Scientist: The target is a nucleotide-binding protein from Nitrososphaerota: MATREDFSRAAESGKVLAARCPKCSALHLAMTRFCPACGSRGLVAEEVEGRGTVATYTIITVAPEGFEGHTPYAWVVMAIDGTPLRVSGFMAGVASPADLPVGTRVRVAGHDERGVLIERS

The starting design, a 69-residue minibinder, is: ESIKEFMKEVAKKYPDWEMKFEIVGDTLIVEAKAKGHKPFKMEIPLSPDNDPREAFESHMEHVKGRLKA

Computed backbone of the complex, before any changes:
Amino acid sequence: MATREDFSRAAESGKVLAARCPKCSALHLAMTRFCPACGSRGLVAEEVEGRGTVATYTIITVAPEGFEGHTPYAWVVMAIDGTPLRVSGFMAGVASPADLPVGTRVRVAGHDERGVLIERS
Amino acid sequence: ESIKEFMKEVAKKYPDWEMKFEIVGDTLIVEAKAKGHKPFKMEIPLSPDNDPREAFESHMEHVKGRLKA
């Protein structure tokens, strides 16, 4: 069973910690205890490269608690290359759509209290 | 209209949150407030290339998690 600390360590190495179902082989983000596809237990941890493209995003201009001093930023959904997985996270310095066209190449750069940290590749 | 559907879905999914919506040009502005906490603002580009729902909901769930921690 993968922990939040394991997820953070993978993200610090530019990877996303996933979980593969031993029964149906579906790949999921590591925070699930049961396979959402078939309900099986015993998912096996698997690190995937944290590289991909921007699928969608929103821009935050007035910070929620914990993000003071970080605006403007985007909350980005990144499609991970070679997998059906998407991961979301914080991207600094996005003030307008021109800064982040959909399809922009991005990578996982770390993890902290803001969540997964995402940067342009 | 797709934006009206988005607003309805948000209200249903986050009934404990006060949401204010404003359209300015090609941008949807959302101010979100949970009881006892400061509001925050999101600006969602309204374009065919950017579906706002997944990113908005993902960010909301992350913020909700931090507020409970």

Where do they meet?

Colleague: The structures are predicted, and the binding outcomes are computed from them rather than measured. The binder's third strand pairs with the target's backbone at Ile59, Thr61 and Val62. Its second helix covers target Phe67, Tyr73, Trp75 and Val77. One binder loop reaches target Glu65 and Glu68, another target Thr56 and Tyr57. Each step modifies the best design so far, the template.

Scientist: Take S58A/H62F, on the second helix. Ser58 hydrogen-bonds to target Trp75 and Ser88, while His62 lies against target Phe67, Trp75 and Arg114. How does the variant bind compared with the template?

Colleague: It is predicted to bind about as well, so the template stays. Ala58 loses both hydrogen bonds. Phe62 gives up a bond to the backbone of target Arg114 but keeps the histidine's neighbours and adds target Gly115. Those bonds appear dispensable.

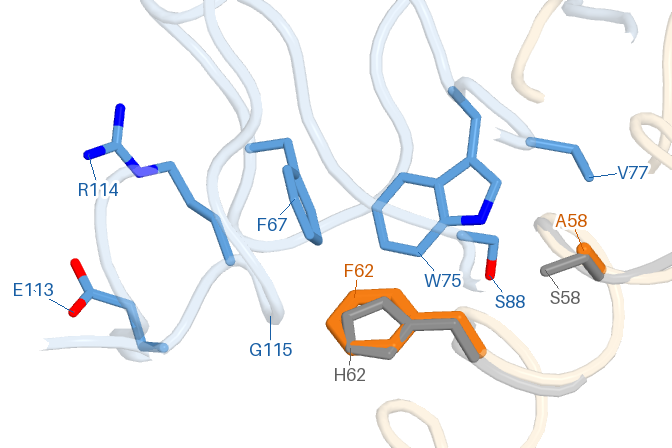
S58A/H62F near target Phe67, Trp75 and Ser88, with old side chains gray, new ones orange and target residues blue. Dashes in these pictures mark polar contacts in a single prediction; only those that persist from model to model count as bonds in the text.

Scientist: A11S/W17F changes a first-helix residue and a loop residue, neither in steady contact with the target. What does it do to affinity?

Colleague: Predicted affinity holds steady, and neither substitution is kept. Ser11 and Phe17 also stay off the target, which probably explains the indifference.

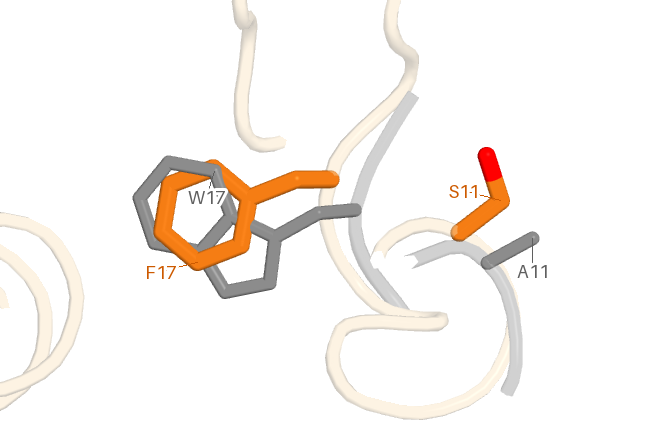
A11S/W17F, with no target residue near enough to draw.

Scientist: Ala55 rests against target Thr56 and Tyr57, and its helix neighbour Phe56 grazes target Thr58. With A55Y/F56T, would the complex be more or less stable?

Colleague: Far less stable in the prediction, so the pair is dropped. Tyr55 adds contact with target Thr58, the new threonine has no steady partner, and the binder's third strand loses packing against target Ile60 and Tyr57. Tyrosine may crowd the interface, or losing Phe56 may loosen the binder's core; this step cannot separate the two.

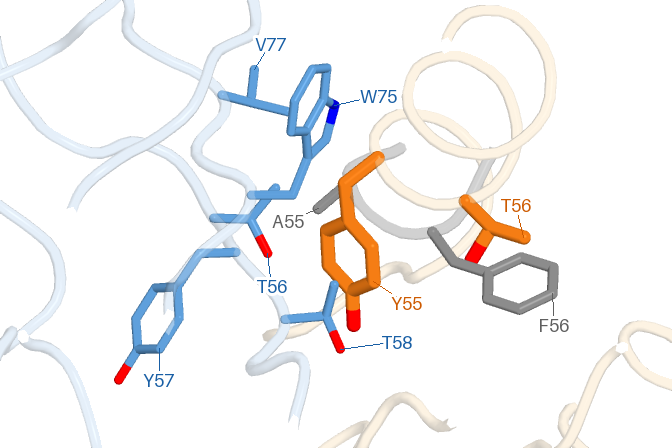
A55Y/F56T beside target Thr56, Tyr57 and Thr58.

Scientist: Next is K38E/P45R/A55M. Besides Ala55, it replaces loop residue Lys38, salt-bridged to target Glu68, and strand residue Pro45, which touches target Tyr57 and Pro97. How does it bind?

Colleague: Much more weakly than the template, by prediction, and it is discarded. The binder cannot be placed reliably, so its new contacts are unknown. A glutamate facing target Glu65 and Glu68 could be repelled, though either other substitution may contribute.

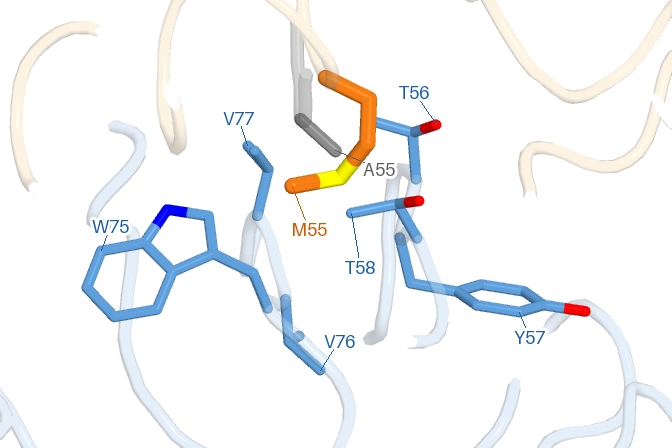
A55M near target Thr56, Tyr57, Thr58 and Trp75.

Scientist: What does H37N/S58W/V63R do to affinity? His37 hydrogen-bonds to target Glu65, Ser58 sits by target Trp75, and Val63 leans on target Pro64.

Colleague: It lowers predicted affinity sharply, and the template stands. Again, no trustworthy arrangement of the complex emerges. Tryptophan might be too bulky, or arginine might bury a charge at a nonpolar contact, but no single cause is isolated.

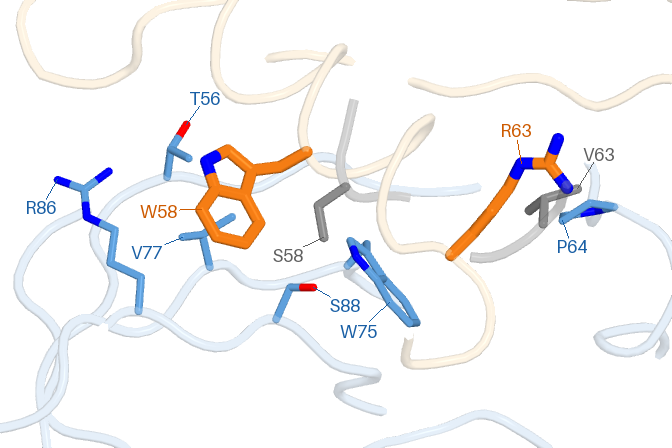
S58W and V63R near target Pro64, Trp75 and Ser88.

Scientist: F56W/H62R/R66T alters Phe56 near target Thr58, His62 on the aromatic patch, and Arg66, which meets target Gly66, Phe67 and Glu113. Would that complex be more or less stable?

Colleague: Less stable, as modelled, so it is set aside. Trp56 still only skims the target, Arg62 loses target Arg114, and Thr66 makes no lasting contact. The helix end seems to lose its hold, perhaps because threonine lacks arginine's reach.

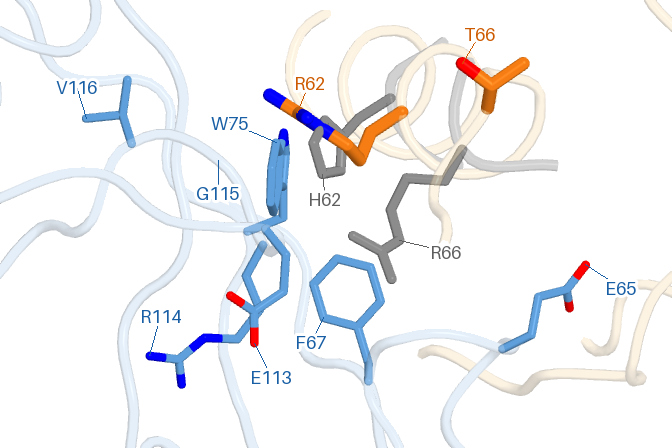
H62R and R66T near target Phe67, Trp75, Glu113 and Arg114.

Scientist: How does H62F alone bind, replacing the histidine against target Phe67, Trp75 and Arg114?

Colleague: About as the template does, according to the prediction, so His62 stays. Phe62 keeps those neighbours and adds target Gly115, without the hydrogen bond. Either flat ring apparently suits this patch.

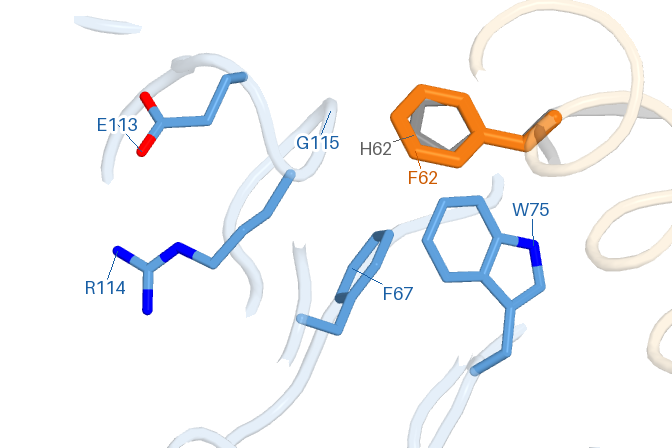
H62F among target Phe67, Trp75, Arg114 and Gly115.

Scientist: Consider A55I/S58M/H59F. Ala55 and Ser58 face target Thr56 and Trp75 respectively, and His59 contacts target Ile60 and Trp75 while hydrogen-bonding to target Tyr73. What happens to affinity?

Colleague: Nothing meaningful in the prediction, and the template is unchanged. Ile55 gains target Thr58 and Trp75, Met58 meets target Val77, and Phe59 trades target Tyr73 for Pro64. Added nonpolar contact may offset the lost hydrogen bonds, and evidently some larger side chains fit here.

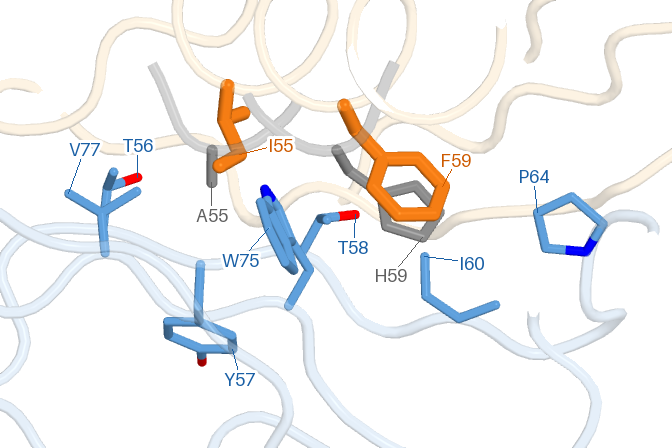
A55I and H59F near target Thr58, Ile60, Pro64 and Trp75.

Scientist: E9D/H62F combines the ring swap beside target Phe67 with shortening Glu9, a first-helix residue off the interface. More stable or less?

Colleague: The computed complex is about equally stable, so neither is adopted. Asp9 finds no target partner, and Phe62 sits as it does when introduced alone.

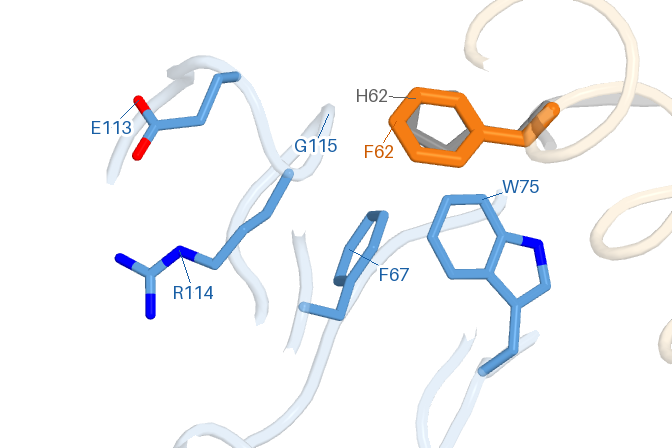
H62F beside target Phe67, Trp75 and Gly115.

Scientist: On the second helix, Glu54 touches target Val77 and forms a salt bridge with target Arg86, while Ser58 bonds to target Trp75 and Ser88. How does E54D/S58R bind?

Colleague: It is predicted to bind more weakly and is not kept. Asp54 preserves the salt bridge but leaves target Val77. Arg58 lies against target Val77 and Ser88 without serine's bonds, and the nearby binder loop loses hydrogen bonds too. Since alanine and methionine are tolerated at 58, I suspect arginine's charge near target Arg86, or the shorter acid.

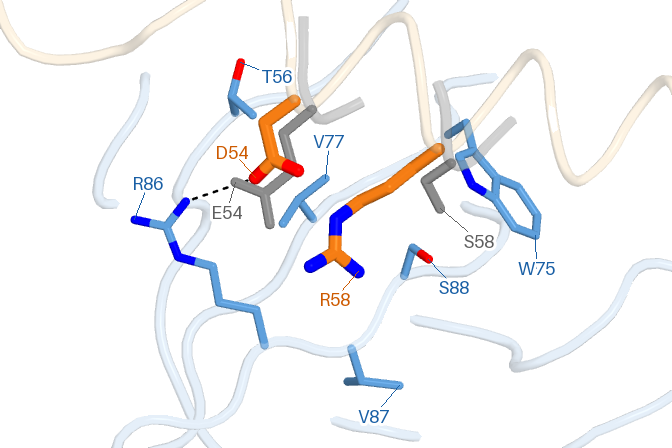
E54D/S58R near target Val77, Arg86 and Ser88.

Scientist: Thr27, on the second strand, has no regular target contact. What does T27I do to affinity?

Colleague: Expected affinity is essentially unchanged, so Thr27 remains. Ile27 just brushes target Pro97, probably too lightly to matter.

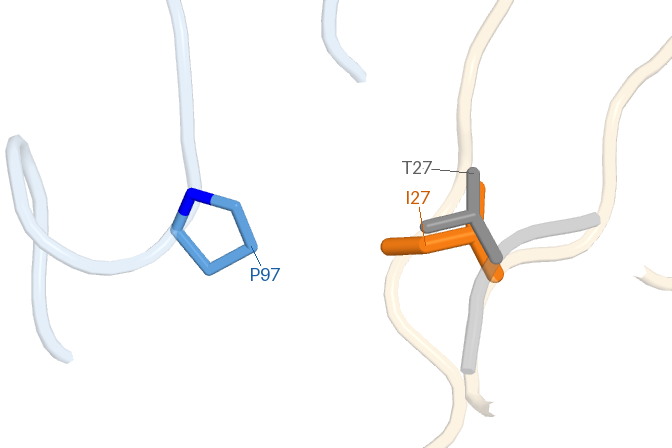
T27I beside target Pro97.

Scientist: H37N/K38Y/F56N changes the loop pair that engages target Glu65 and Glu68, plus Phe56 at the edge of target Thr58. Would the complex be more or less stable?

Colleague: Far less stable, as computed, and it is dropped. Asn37 hardly reaches target Glu65. Tyr38 rests against that glutamate, but the salt bridge is gone, and Asn56 makes no steady contact. The acidic target loop may need its polar partners, although losing Phe56 could also be responsible.

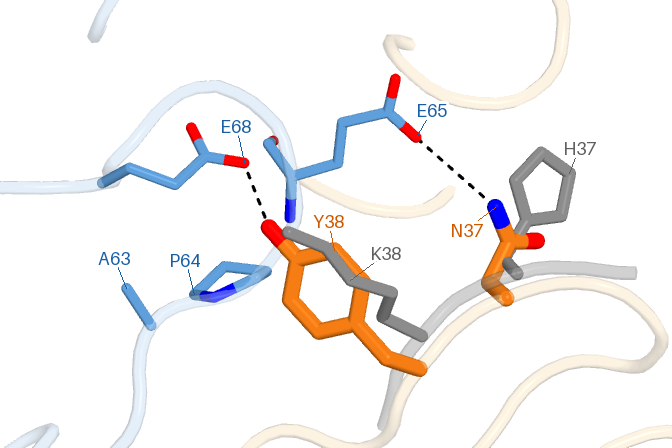
H37N and K38Y near target Glu65 and Glu68.

Scientist: How does M42F/N50G/F56Y bind? Strand residue Met42 contacts target Ile60, loop residue Asn50 hydrogen-bonds to target Thr56 and Tyr57, and Phe56 skims target Thr58.

Colleague: More weakly in the prediction, so the template holds. Phe42 adds target Thr58, and Tyr56 stays marginal. Gly50 loses both bonds and only grazes target Ala55. A looser, unanchored loop is one plausible cause.

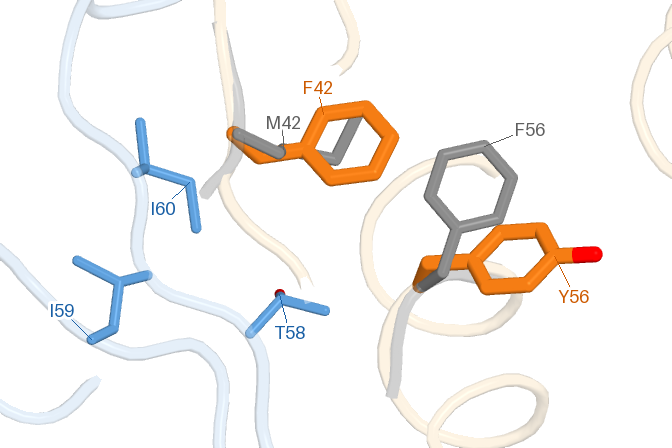
M42F and F56Y near target Thr58, Ile59 and Ile60.

Scientist: A11R/Y14F/H62F changes Ala11 and Tyr14, both off the interface, along with His62 on the target's aromatic patch. What does it do to affinity?

Colleague: Modelled affinity stays level, and nothing carries forward. Arg11 and Phe14 do not engage the target, while Phe62 again adds target Gly115 with no evident benefit.

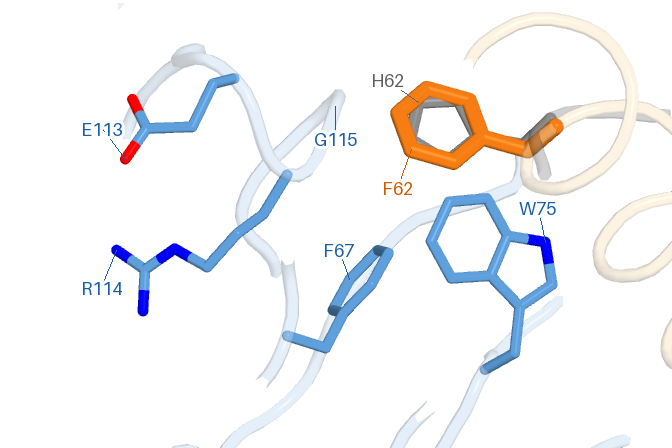
H62F near target Phe67, Trp75 and Arg114.

Scientist: Glu18, on the first strand, has no steady target partner. Would E18D make the complex more or less stable?

Colleague: About equally stable, by prediction, so Glu18 stays. Asp18 keeps the charge and remains away from the target, presumably why little changes.

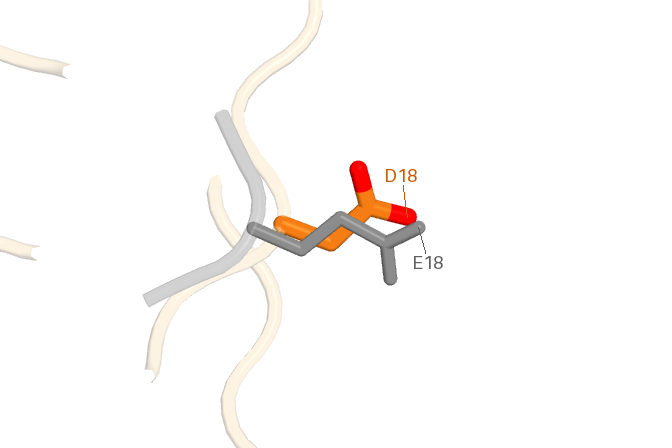
E18D, with no target residue close enough to show.

Scientist: Glu43 bonds through its backbone to target Thr58 and Ile59 and also touches target Thr61. Loop residue Asp51 makes a backbone hydrogen bond to target Thr56. How does E43N/D51S bind?

Colleague: It is predicted to bind more tightly and becomes the template. Asn43 retains only the pairing with target Ile59, and Ser51 keeps its bond. Ile44 gains packing with target Thr58 and Asn50 with target Val102, while some hydrogen bonds elsewhere disappear. These contacts do not clearly explain the gain. Removing negative charge may help, but neither substitution can be credited alone.

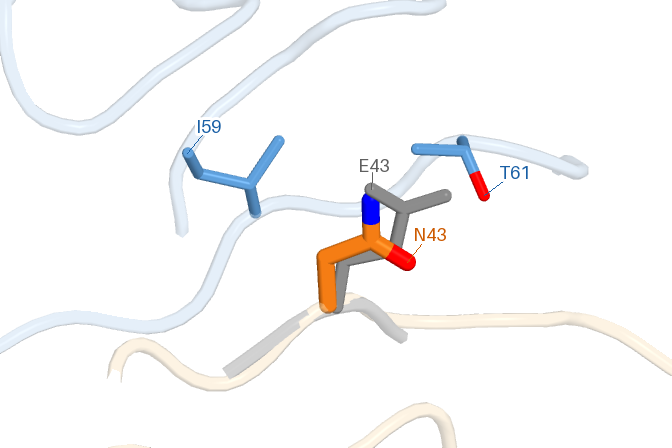
E43N beside target Ile59 and Thr61.

Scientist: On this template, His62 still lies against target Phe67, Trp75 and Arg114. What does H62F do to affinity now?

Colleague: Nothing appreciable is predicted, and histidine is retained. Phe62 reaches target Gly115 as before, so its packing may simply compensate for the missing hydrogen bond.

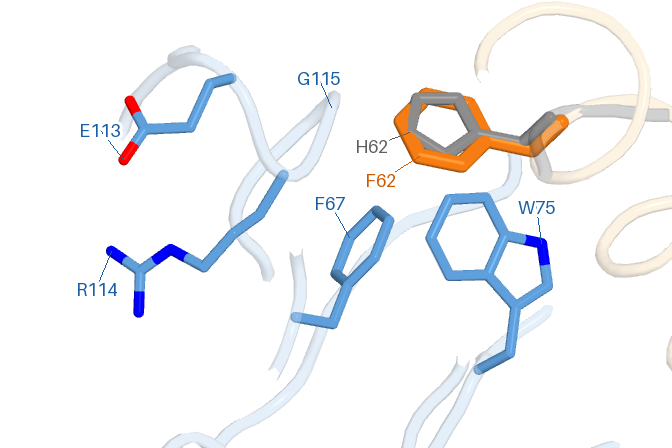
H62F with target Phe67, Trp75, Arg114 and Gly115.

Scientist: In K4M/K12R/P39A, both lysines are on the first helix, off the interface, and loop residue Pro39 lightly touches target Val62 and Ala63. Would the complex be more or less stable?

Colleague: More stable, as modelled, and all three join the template. Met4 and Arg12 stay off the target, Ala39 touches it as lightly as proline does, and Lys38 regains its backbone bond to target Glu65. Alanine might let the loop settle, but that bond also returns in the preceding step without benefit, so the cause is uncertain.

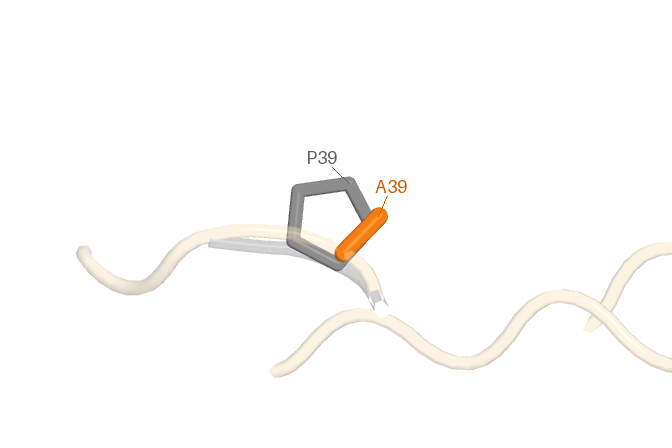
P39A, with no target residue near enough to draw.

Scientist: Ile44, on the third strand, rests against target Thr58. How does the I44V variant bind?

Colleague: More tightly than the template, in the prediction, so it is kept. Val44 only brushes target Thr58, while Lys41 gains a backbone hydrogen bond to target Thr61 and Asn50 regains target Val102. Valine also favors strands, and its smaller size may let the paired strands seat better.

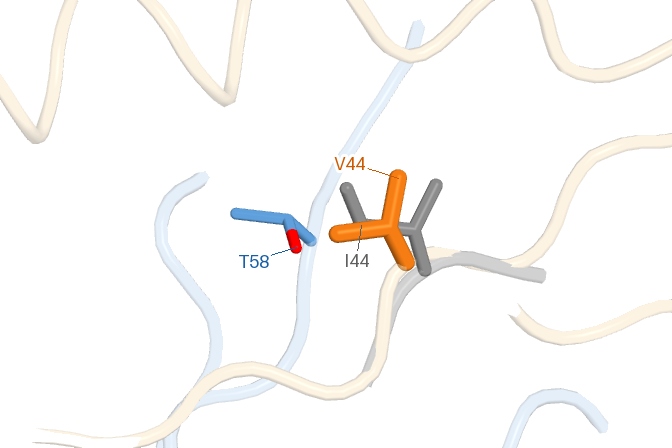
I44V beside target Thr58.

Scientist: Which design is best overall?

Colleague: The one carrying K4M/K12R/P39A/E43N/I44V/D51S, predicted to bind far more tightly than the start: ESIMEFMKEVARKYPDWEMKFEIVGDTLIVEAKAKGHKAFKMNVPLSPDNSPREAFESHMEHVKGRLKA

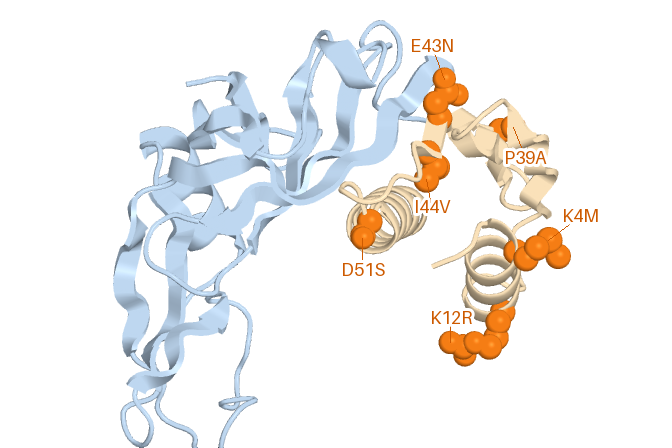
The final complex, with the target pale blue, the binder pale orange and side chains that differ from the start as orange spheres.

Scientist: What does this target want from a binder?

Colleague: The predictions favor a strand paired with target Ile59 to Val62 through the backbone of binder positions 41 and 43, with valine preferred to isoleucine at 44. On one side, His37 and Lys38 give the target's acidic loop polar and positive partners. On the other, Asn50 hydrogen-bonds to target Thr56 and Tyr57. Neutral residues at 43 and 51 are favored as a pair, and Ala39 together with Met4 and Arg12.

Along the binder's helix, they favor Glu54 facing target Arg86, rings at 59 and 62 against target Trp75, and a long Arg66 reaching target Glu113. Extra hydrophobicity here brings no predicted gain. The cautions all come from combined substitutions, but they argue against replacing Phe56, placing tyrosine at 55 or tryptophan or arginine at 58, and stripping either contact loop of its polar anchors.